The target is a cytidylyltransferase from Pseudomonadota.

Target sequence: MINVDVVAVIVARGGSKRIPNKNILPINGISLLERKIDTLKQCPSISRVIVGSEDATILELAKARGAEVVKRPDYYCDEAQASANDMIGNMCSLISADVVVWAHCTNPLVSVDTYESAVNAFFEAEQEGYDSLLSVYELKEHLWDSNFQVLNYNPYAERHTLASELEPLYAQDGAIFIQRHKNMLKNSYFFGAKPKHFIMPVEEVFDINFPVEFKIAEILLSQCEGDR

Starting minibinder sequence: SRRERARENLTGASRAAIRRRYLDAIRRLREFGREAIRQVRTGSPDAPWLAATDEPSLRRLFAKAERIATLRYRLAV

Backbone model:
Amino acid sequence: MINVDVVAVIVARGGSKRIPNKNILPINGISLLERKIDTLKQCPSISRVIVGSEDATILELAKARGAEVVKRPDYYCDEAQASANDMIGNMCSLISADVVVWAHCTNPLVSVDTYESAVNAFFEAEQEGYDSLLSVYELKEHLWDSNFQVLNYNPYAERHTLASELEPLYAQDGAIFIQRHKNMLKNSYFFGAKPKHFIMPVEEVFDINFPVEFKIAEILLSQCEGDR
Amino acid sequence: SRRERARENLTGASRAAIRRRYLDAIRRLREFGREAIRQVRTGSPDAPWLAATDEPSLRRLFAKAERIATLRYRLAV
């Protein structure tokens, strides 16, 4: 499969309510946005990195860091007006690609090797009839459903079920979505009807939604700086 | 050989630096976690964004963060 255009896409907005300027605030001198661009550009299987935003400062920073940029209409960046489906469809309509790797700045611990493995896993899965890929992580917690029925263990067994003994359940971490561009555009969603689940290394699963998580990420990222 | 000793010394210094970074990160997580929990317990957080969370949620979050730091250390050495 020669000359497949695998494009990583980052959608970043300027107006984060919980953490103002989240994507561009420096963490040890390098913002979340810049860190994500650097990571994706190091992936041999990723041809290009495109950043979509309504914010001129974000676009300038992304371009300076070596990404392509696309100005997005303000409408699609307002969660009160546009759904995630609308946003995904709009972003896909503004770019050309064979395969889209959807990435978020707010998952800053995802490694180059993991993105590379995920892209390879997508192409292998496609040969097996899957139409997309999404990342997940294993939940190792004793869970009960909305009717207060046990979900993944028997609490009335002779012995307590240790977390290591639980039946595996998985949650989306939201870090990686991979789909053919034509399908992501048509579906207006991260994945299709037959997604392959890609299990994340647990030490790379972290999502930044609140200021406390941002501060934790600052500490975790300083830990990693000597490991390049 | 002198070259081999230089490589071994550099490797040893690199491991010590890596260990110091991971221990520092764990110390900083613990210090930050204790302060965050203290502020939530008193009901008067210096940081307004802490008012939207509770102690059990913070404990789970910091336990997760420390686990991540530990696993990343193990992978680096």

All structures here are models, and the effects on binding are estimated from them without experimental testing.

## Trial 1: A69S

What does adding a hydroxyl group with A69S, on the binder's third helix, do?

Prediction: The ranking hardly moves, so the starting design remains the current lead. Both residues hydrogen-bond to target Q223 through their backbone, an interaction that needs no particular side chain.

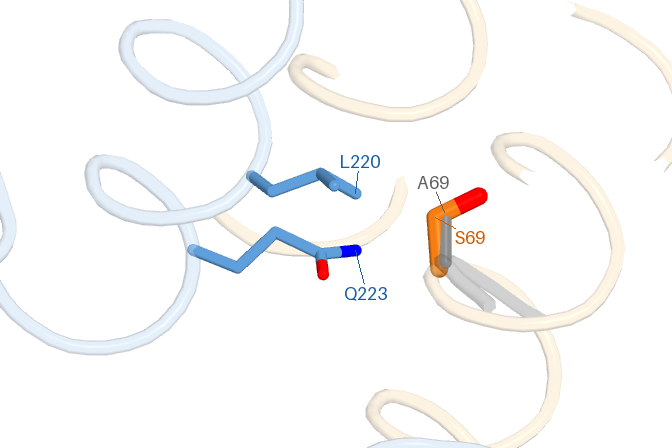
A69S beside target L220 and Q223, with the old side chain in gray, the new one in orange and target residues in blue. In every panel, a dashed line is a polar contact in that particular model; some don't hold up in repeat predictions, and the text doesn't count them.

## Trial 2: I68F

How does an aromatic ring fare one position earlier, with I68F?

Prediction: The mutation is predicted to impair binding, and I68 stays. Isoleucine nestles against target L109, E203, F206 and L220, whereas phenylalanine meets only V202 and E203. Both are hydrophobic, so shape probably explains the difference.

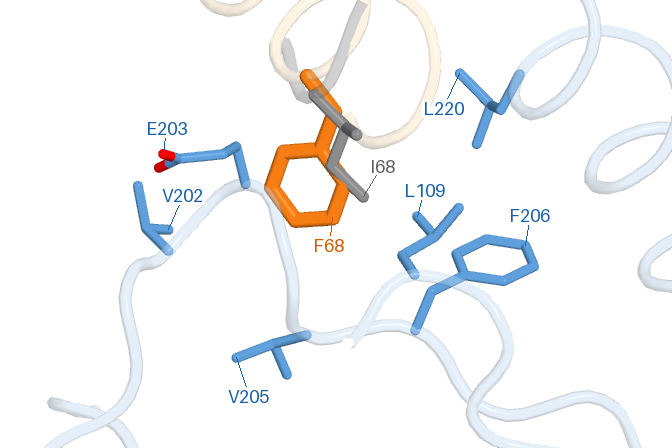
I68F among target L109, V202, E203, F206 and L220.

## Trial 3: I18K

Binder I18, on the first helix, has no consistent contact with the target. What follows from I18K?

Prediction: The variant ranks higher and becomes the current lead. The lysine just grazes target D227, and elsewhere binder L50 gains contact with target V212. Attraction between opposite charges may help, though so light a touch is an uncertain explanation.

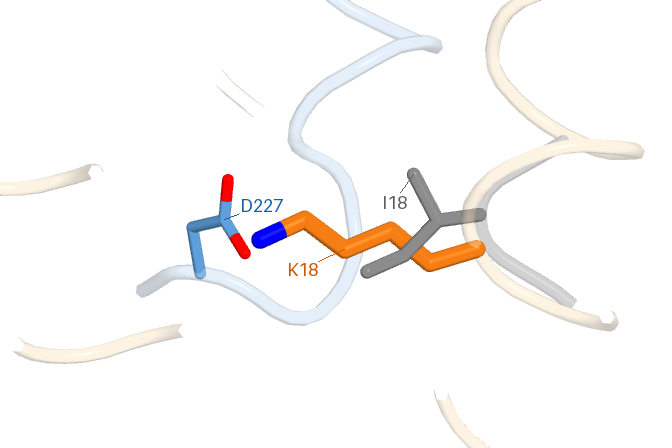
I18K with target D227.

## Trial 4: R72V

What happens when R72V puts a short, uncharged side chain on the third helix?

Prediction: The modelled interface deteriorates sharply, so R72 is kept. In the current lead, this arginine lies against target E203 and hydrogen-bonds to Q223 and the backbone of L220. Valine touches E203 and Q223 but makes neither bond, and it offers no positive charge to the acidic E203. The backbone hydrogen bond between binder Y22 and target Q223 also disappears.

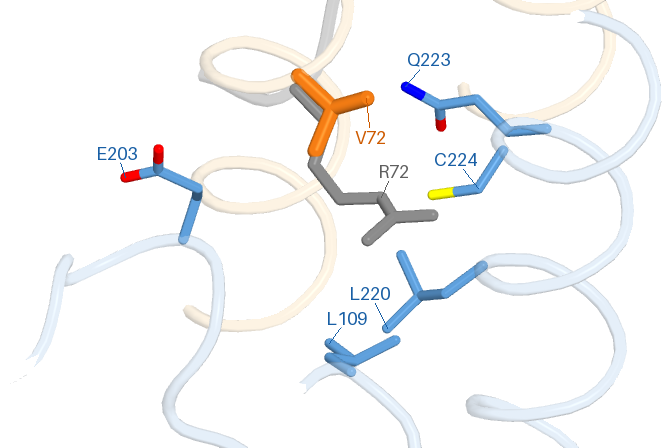
R72V near target E203, L220 and Q223.

## Trial 5: W49K/A52I

W49K/A52I changes both the second helix and the loop after it. How does the pair compare with the current lead?

Prediction: Together they are predicted to improve binding, and both are carried forward. Tryptophan rests on target P211, V212 and K215, while lysine only brushes P211. However, I52 reaches target F210 and V212, where alanine had no lasting contact. Binder A51 also meets target F210 and P211, and binder L50 forms a backbone-to-backbone hydrogen bond with target V212. A closer fit along this stretch may outweigh the lost tryptophan contacts, but neither mutation can be credited alone.

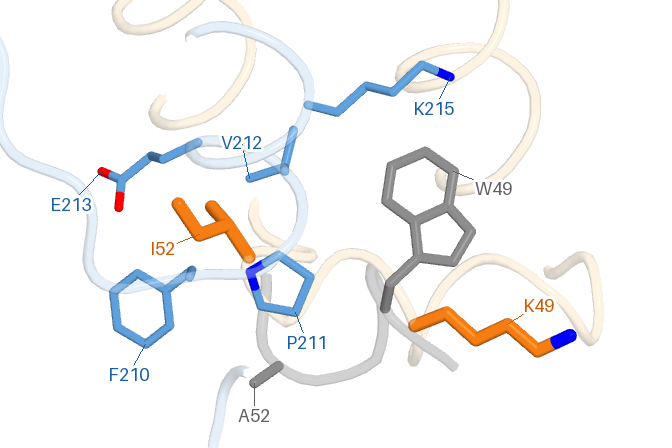
W49K/A52I with target F210, P211, V212 and K215.

## Trial 6: R72K

What comes of exchanging one positive residue for another with R72K?

Prediction: Modelled binding is about the same, and the current lead retains arginine. Lysine still lies against target E203 but gives up the hydrogen bond to Q223. Set beside the valine result, this suggests that length and positive charge matter more than that bond.

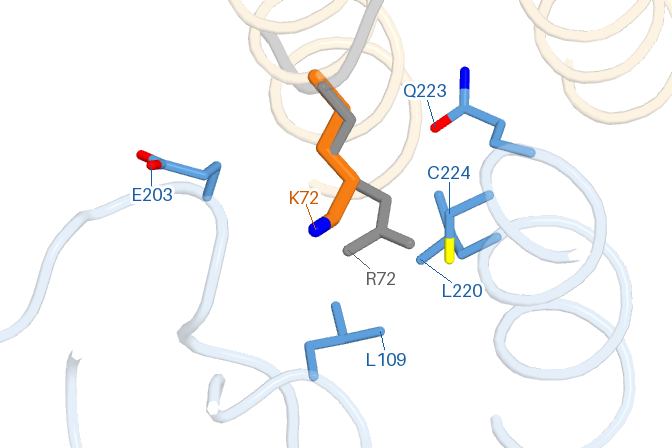
R72K near target E203, L220 and Q223.

## Trial 7: F32H

How does the first helix respond to a smaller, more polar ring with F32H?

Prediction: The variant ranks about level with the current lead, which keeps F32. Phenylalanine spans target V212, K215, I216 and I219, and histidine retains only K215 and I219. Hydrogen bonds from binder R28 to target S222 and from binder L50 to target V212 are lost too. The contacts do not explain why these losses cost so little.

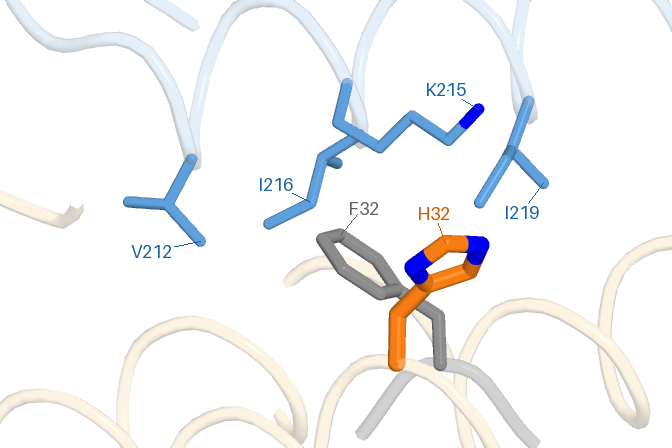
F32H against target V212, K215, I216 and I219.

## Trial 8: K49Y

What if K49Y returns an aromatic ring to the second helix?

Prediction: Little changes in the ranking, and K49 stays. Tyrosine makes fuller contact with target P211, but the backbone hydrogen bond between binder L50 and target V212 is lost. The two effects may cancel.

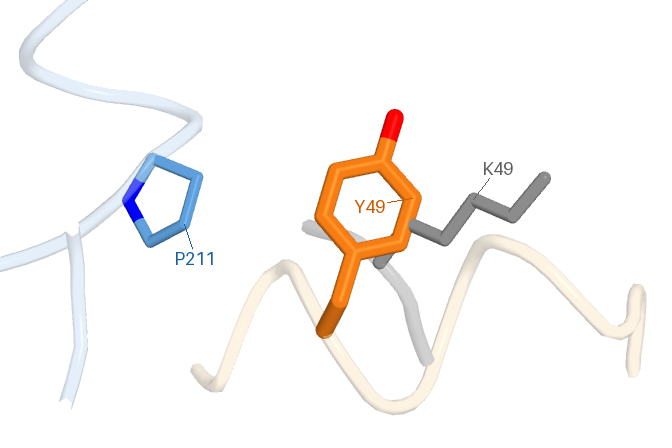
K49Y beside target P211.

## Trial 9: A51G

What is the effect of removing a methyl group from the binder's loop with A51G?

Prediction: The modelled interface improves, making this the current lead. Glycine only skims target F210 and P211, which alanine contacts more fully, while binder L58 gains contact with target V212. Glycine allows more backbone conformations, which perhaps lets the neighbouring third helix settle more favorably.

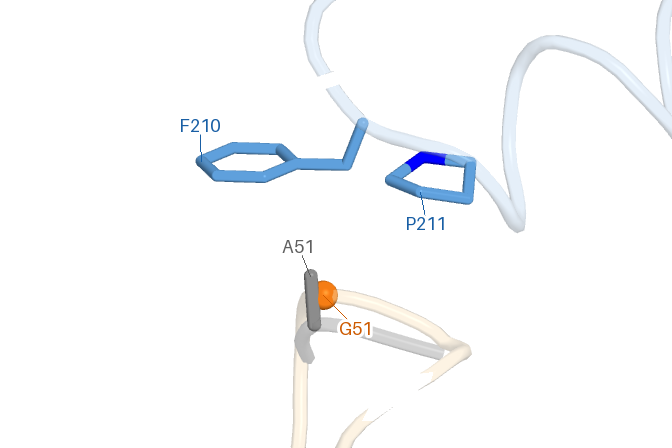
A51G beside target F210 and P211.

## Trial 10: K49R

Does the choice of positive residue on the second helix matter, as in K49R?

Prediction: Binding is predicted to be essentially unchanged, so lysine remains. Either side chain makes only glancing contact with target P211, consistent with a position at the edge of the interface.

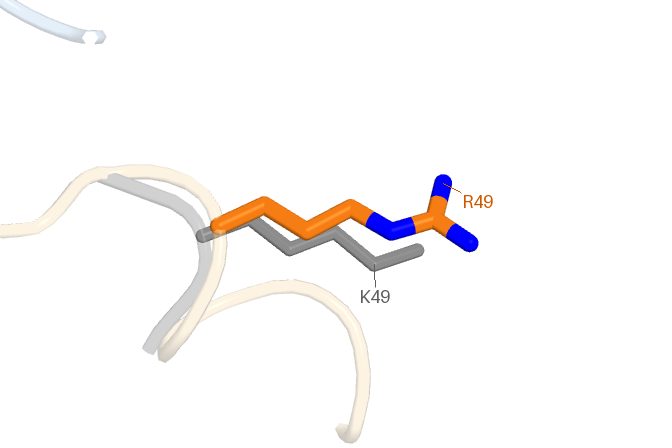
K49R, with no target residue near enough to be drawn.

## Trial 11: L61Y

How does the third helix fare with the larger side chain of L61Y?

Prediction: This design ranks lower, and L61 is retained. Leucine fits among target F206, V212, E213 and I216. Tyrosine keeps only E213 and loses the hydrophobic partners, suggesting that its rigid, polar-tipped ring suits this space poorly.

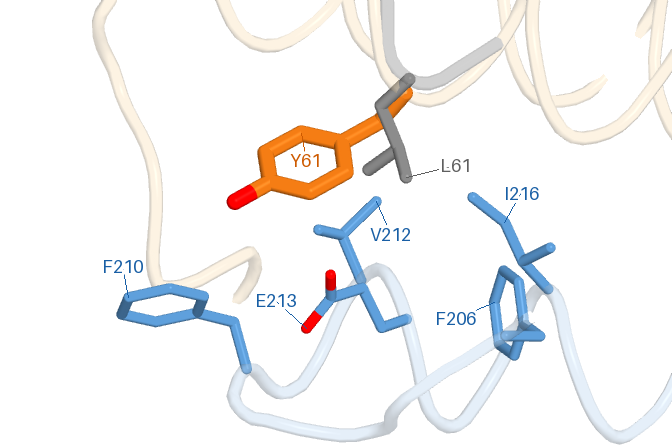
L61Y among target F206, V212, E213 and I216.

## Trial 12: R28Q

What happens when R28Q removes a charge from the first helix?

Prediction: The ranking holds roughly steady, and R28 stays. Glutamine preserves the contact with target I219 but lacks arginine's hydrogen bond to S222. That bond appears dispensable, as it did with F32H.

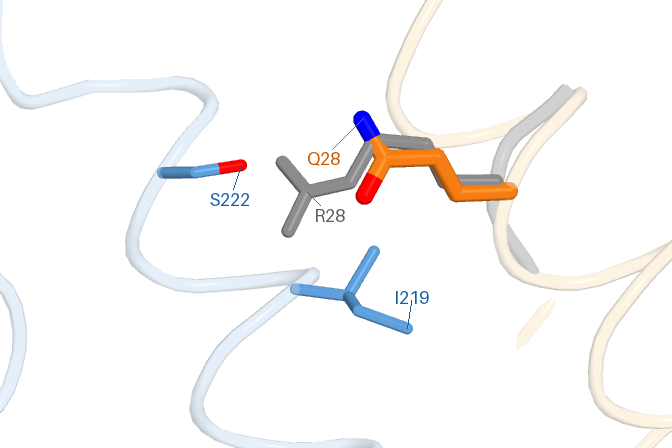
R28Q with target I219 and S222.

## Trial 13: A25L

One helical turn away, what does the added hydrophobic bulk of A25L do?

Prediction: There is no clear shift in predicted binding, so the current lead keeps A25. Alanine touches only target Q223, while leucine also reaches I219 and L220. Meanwhile, binder R21 and Y22 lose their hydrogen bonds with target Q223, possibly offsetting the extra packing.

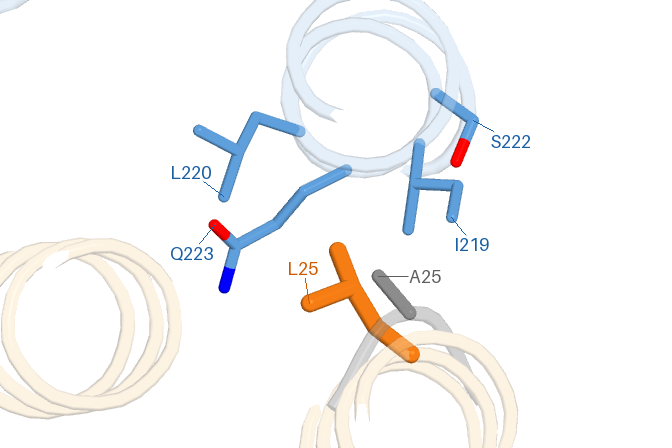
A25L near target I219, L220 and Q223.

## Trial 14: A65M/R72I

What results from two hydrophobic substitutions on the third helix, A65M/R72I?

Prediction: The pair ranks far lower, and neither mutation is kept. Methionine adds target F206 to alanine's contact with I216. Isoleucine stays against target E203 but lacks arginine's hydrogen bonds to L220 and Q223, and binder Y22 and R28 lose interactions as well. The resemblance to R72V points toward position 72, although this trial cannot separate the two mutations.

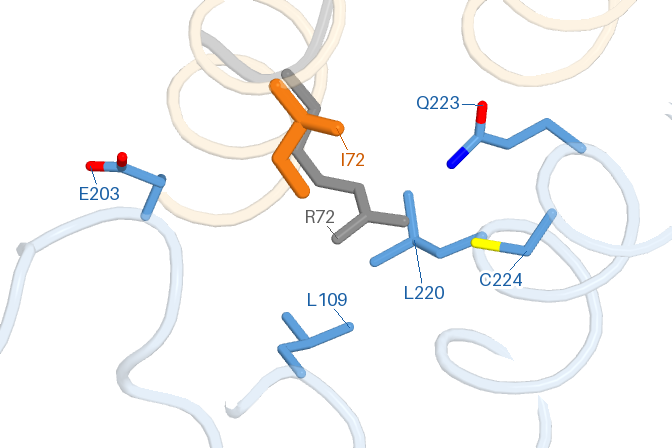
R72I near target E203, L220 and Q223.

## Trial 15: A65I

And what if binder position 65 changes alone, with A65I?

Prediction: The mutation is expected to impair binding, and alanine stays. Isoleucine touches target F206 as well as I216, but binder L61 loses target F206, binder I68 loses target L109, and binder Y22 loses its backbone hydrogen bond to target Q223. Although binder L29 gains target L220, the added bulk seems to disturb its neighbours' fit.

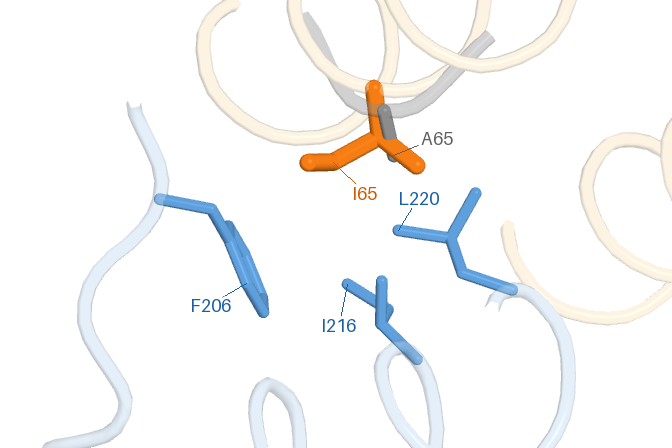
A65I with target F206, I216 and L220.

## The resulting design

The best design overall carries I18K/W49K/A51G/A52I. It ranks far higher than the start, and its interface is predicted with confidence.

Final sequence: SRRERARENLTGASRAAKRRRYLDAIRRLREFGREAIRQVRTGSPDAPKLGITDEPSLRRLFAKAERIATLRYRLAV

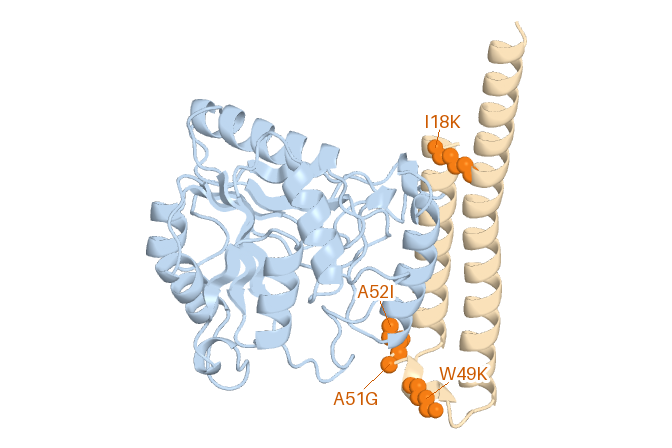
The whole final complex, with the target in pale blue, the binder in pale orange and side chains that differ from the start as orange spheres.

## What this target wants

The predictions favor hydrophobic side chains fitted closely to target F206, V212, I216, I219 and L220. Binder L29, F32, L58, L61, F62, A65 and I68 cover this surface. Branched aliphatic residues suit binder positions 61 and 68, and a small alanine suits position 65 between them.

At binder position 72, the models favor a long, positive side chain beside target E203, either arginine or lysine. Nearby, binder R21, Y22, A69 and R72 hydrogen-bond with target Q223, and binder R21 forms a salt bridge with target D227. Lysine is preferred to isoleucine at binder position 18, close to that same acidic residue.

Around target F210 to V212, the favored arrangement combines binder K49 and I52 with a flexible G51, while binder L50 supplies a backbone hydrogen bond. Position 49 also accepts tyrosine or arginine, and binder positions 25, 28, 32 and 69 tolerate the substitutions tried.

The predictions argue against aromatic rings at binder positions 61 and 68, branched bulk at 65, and short hydrophobic residues at 72.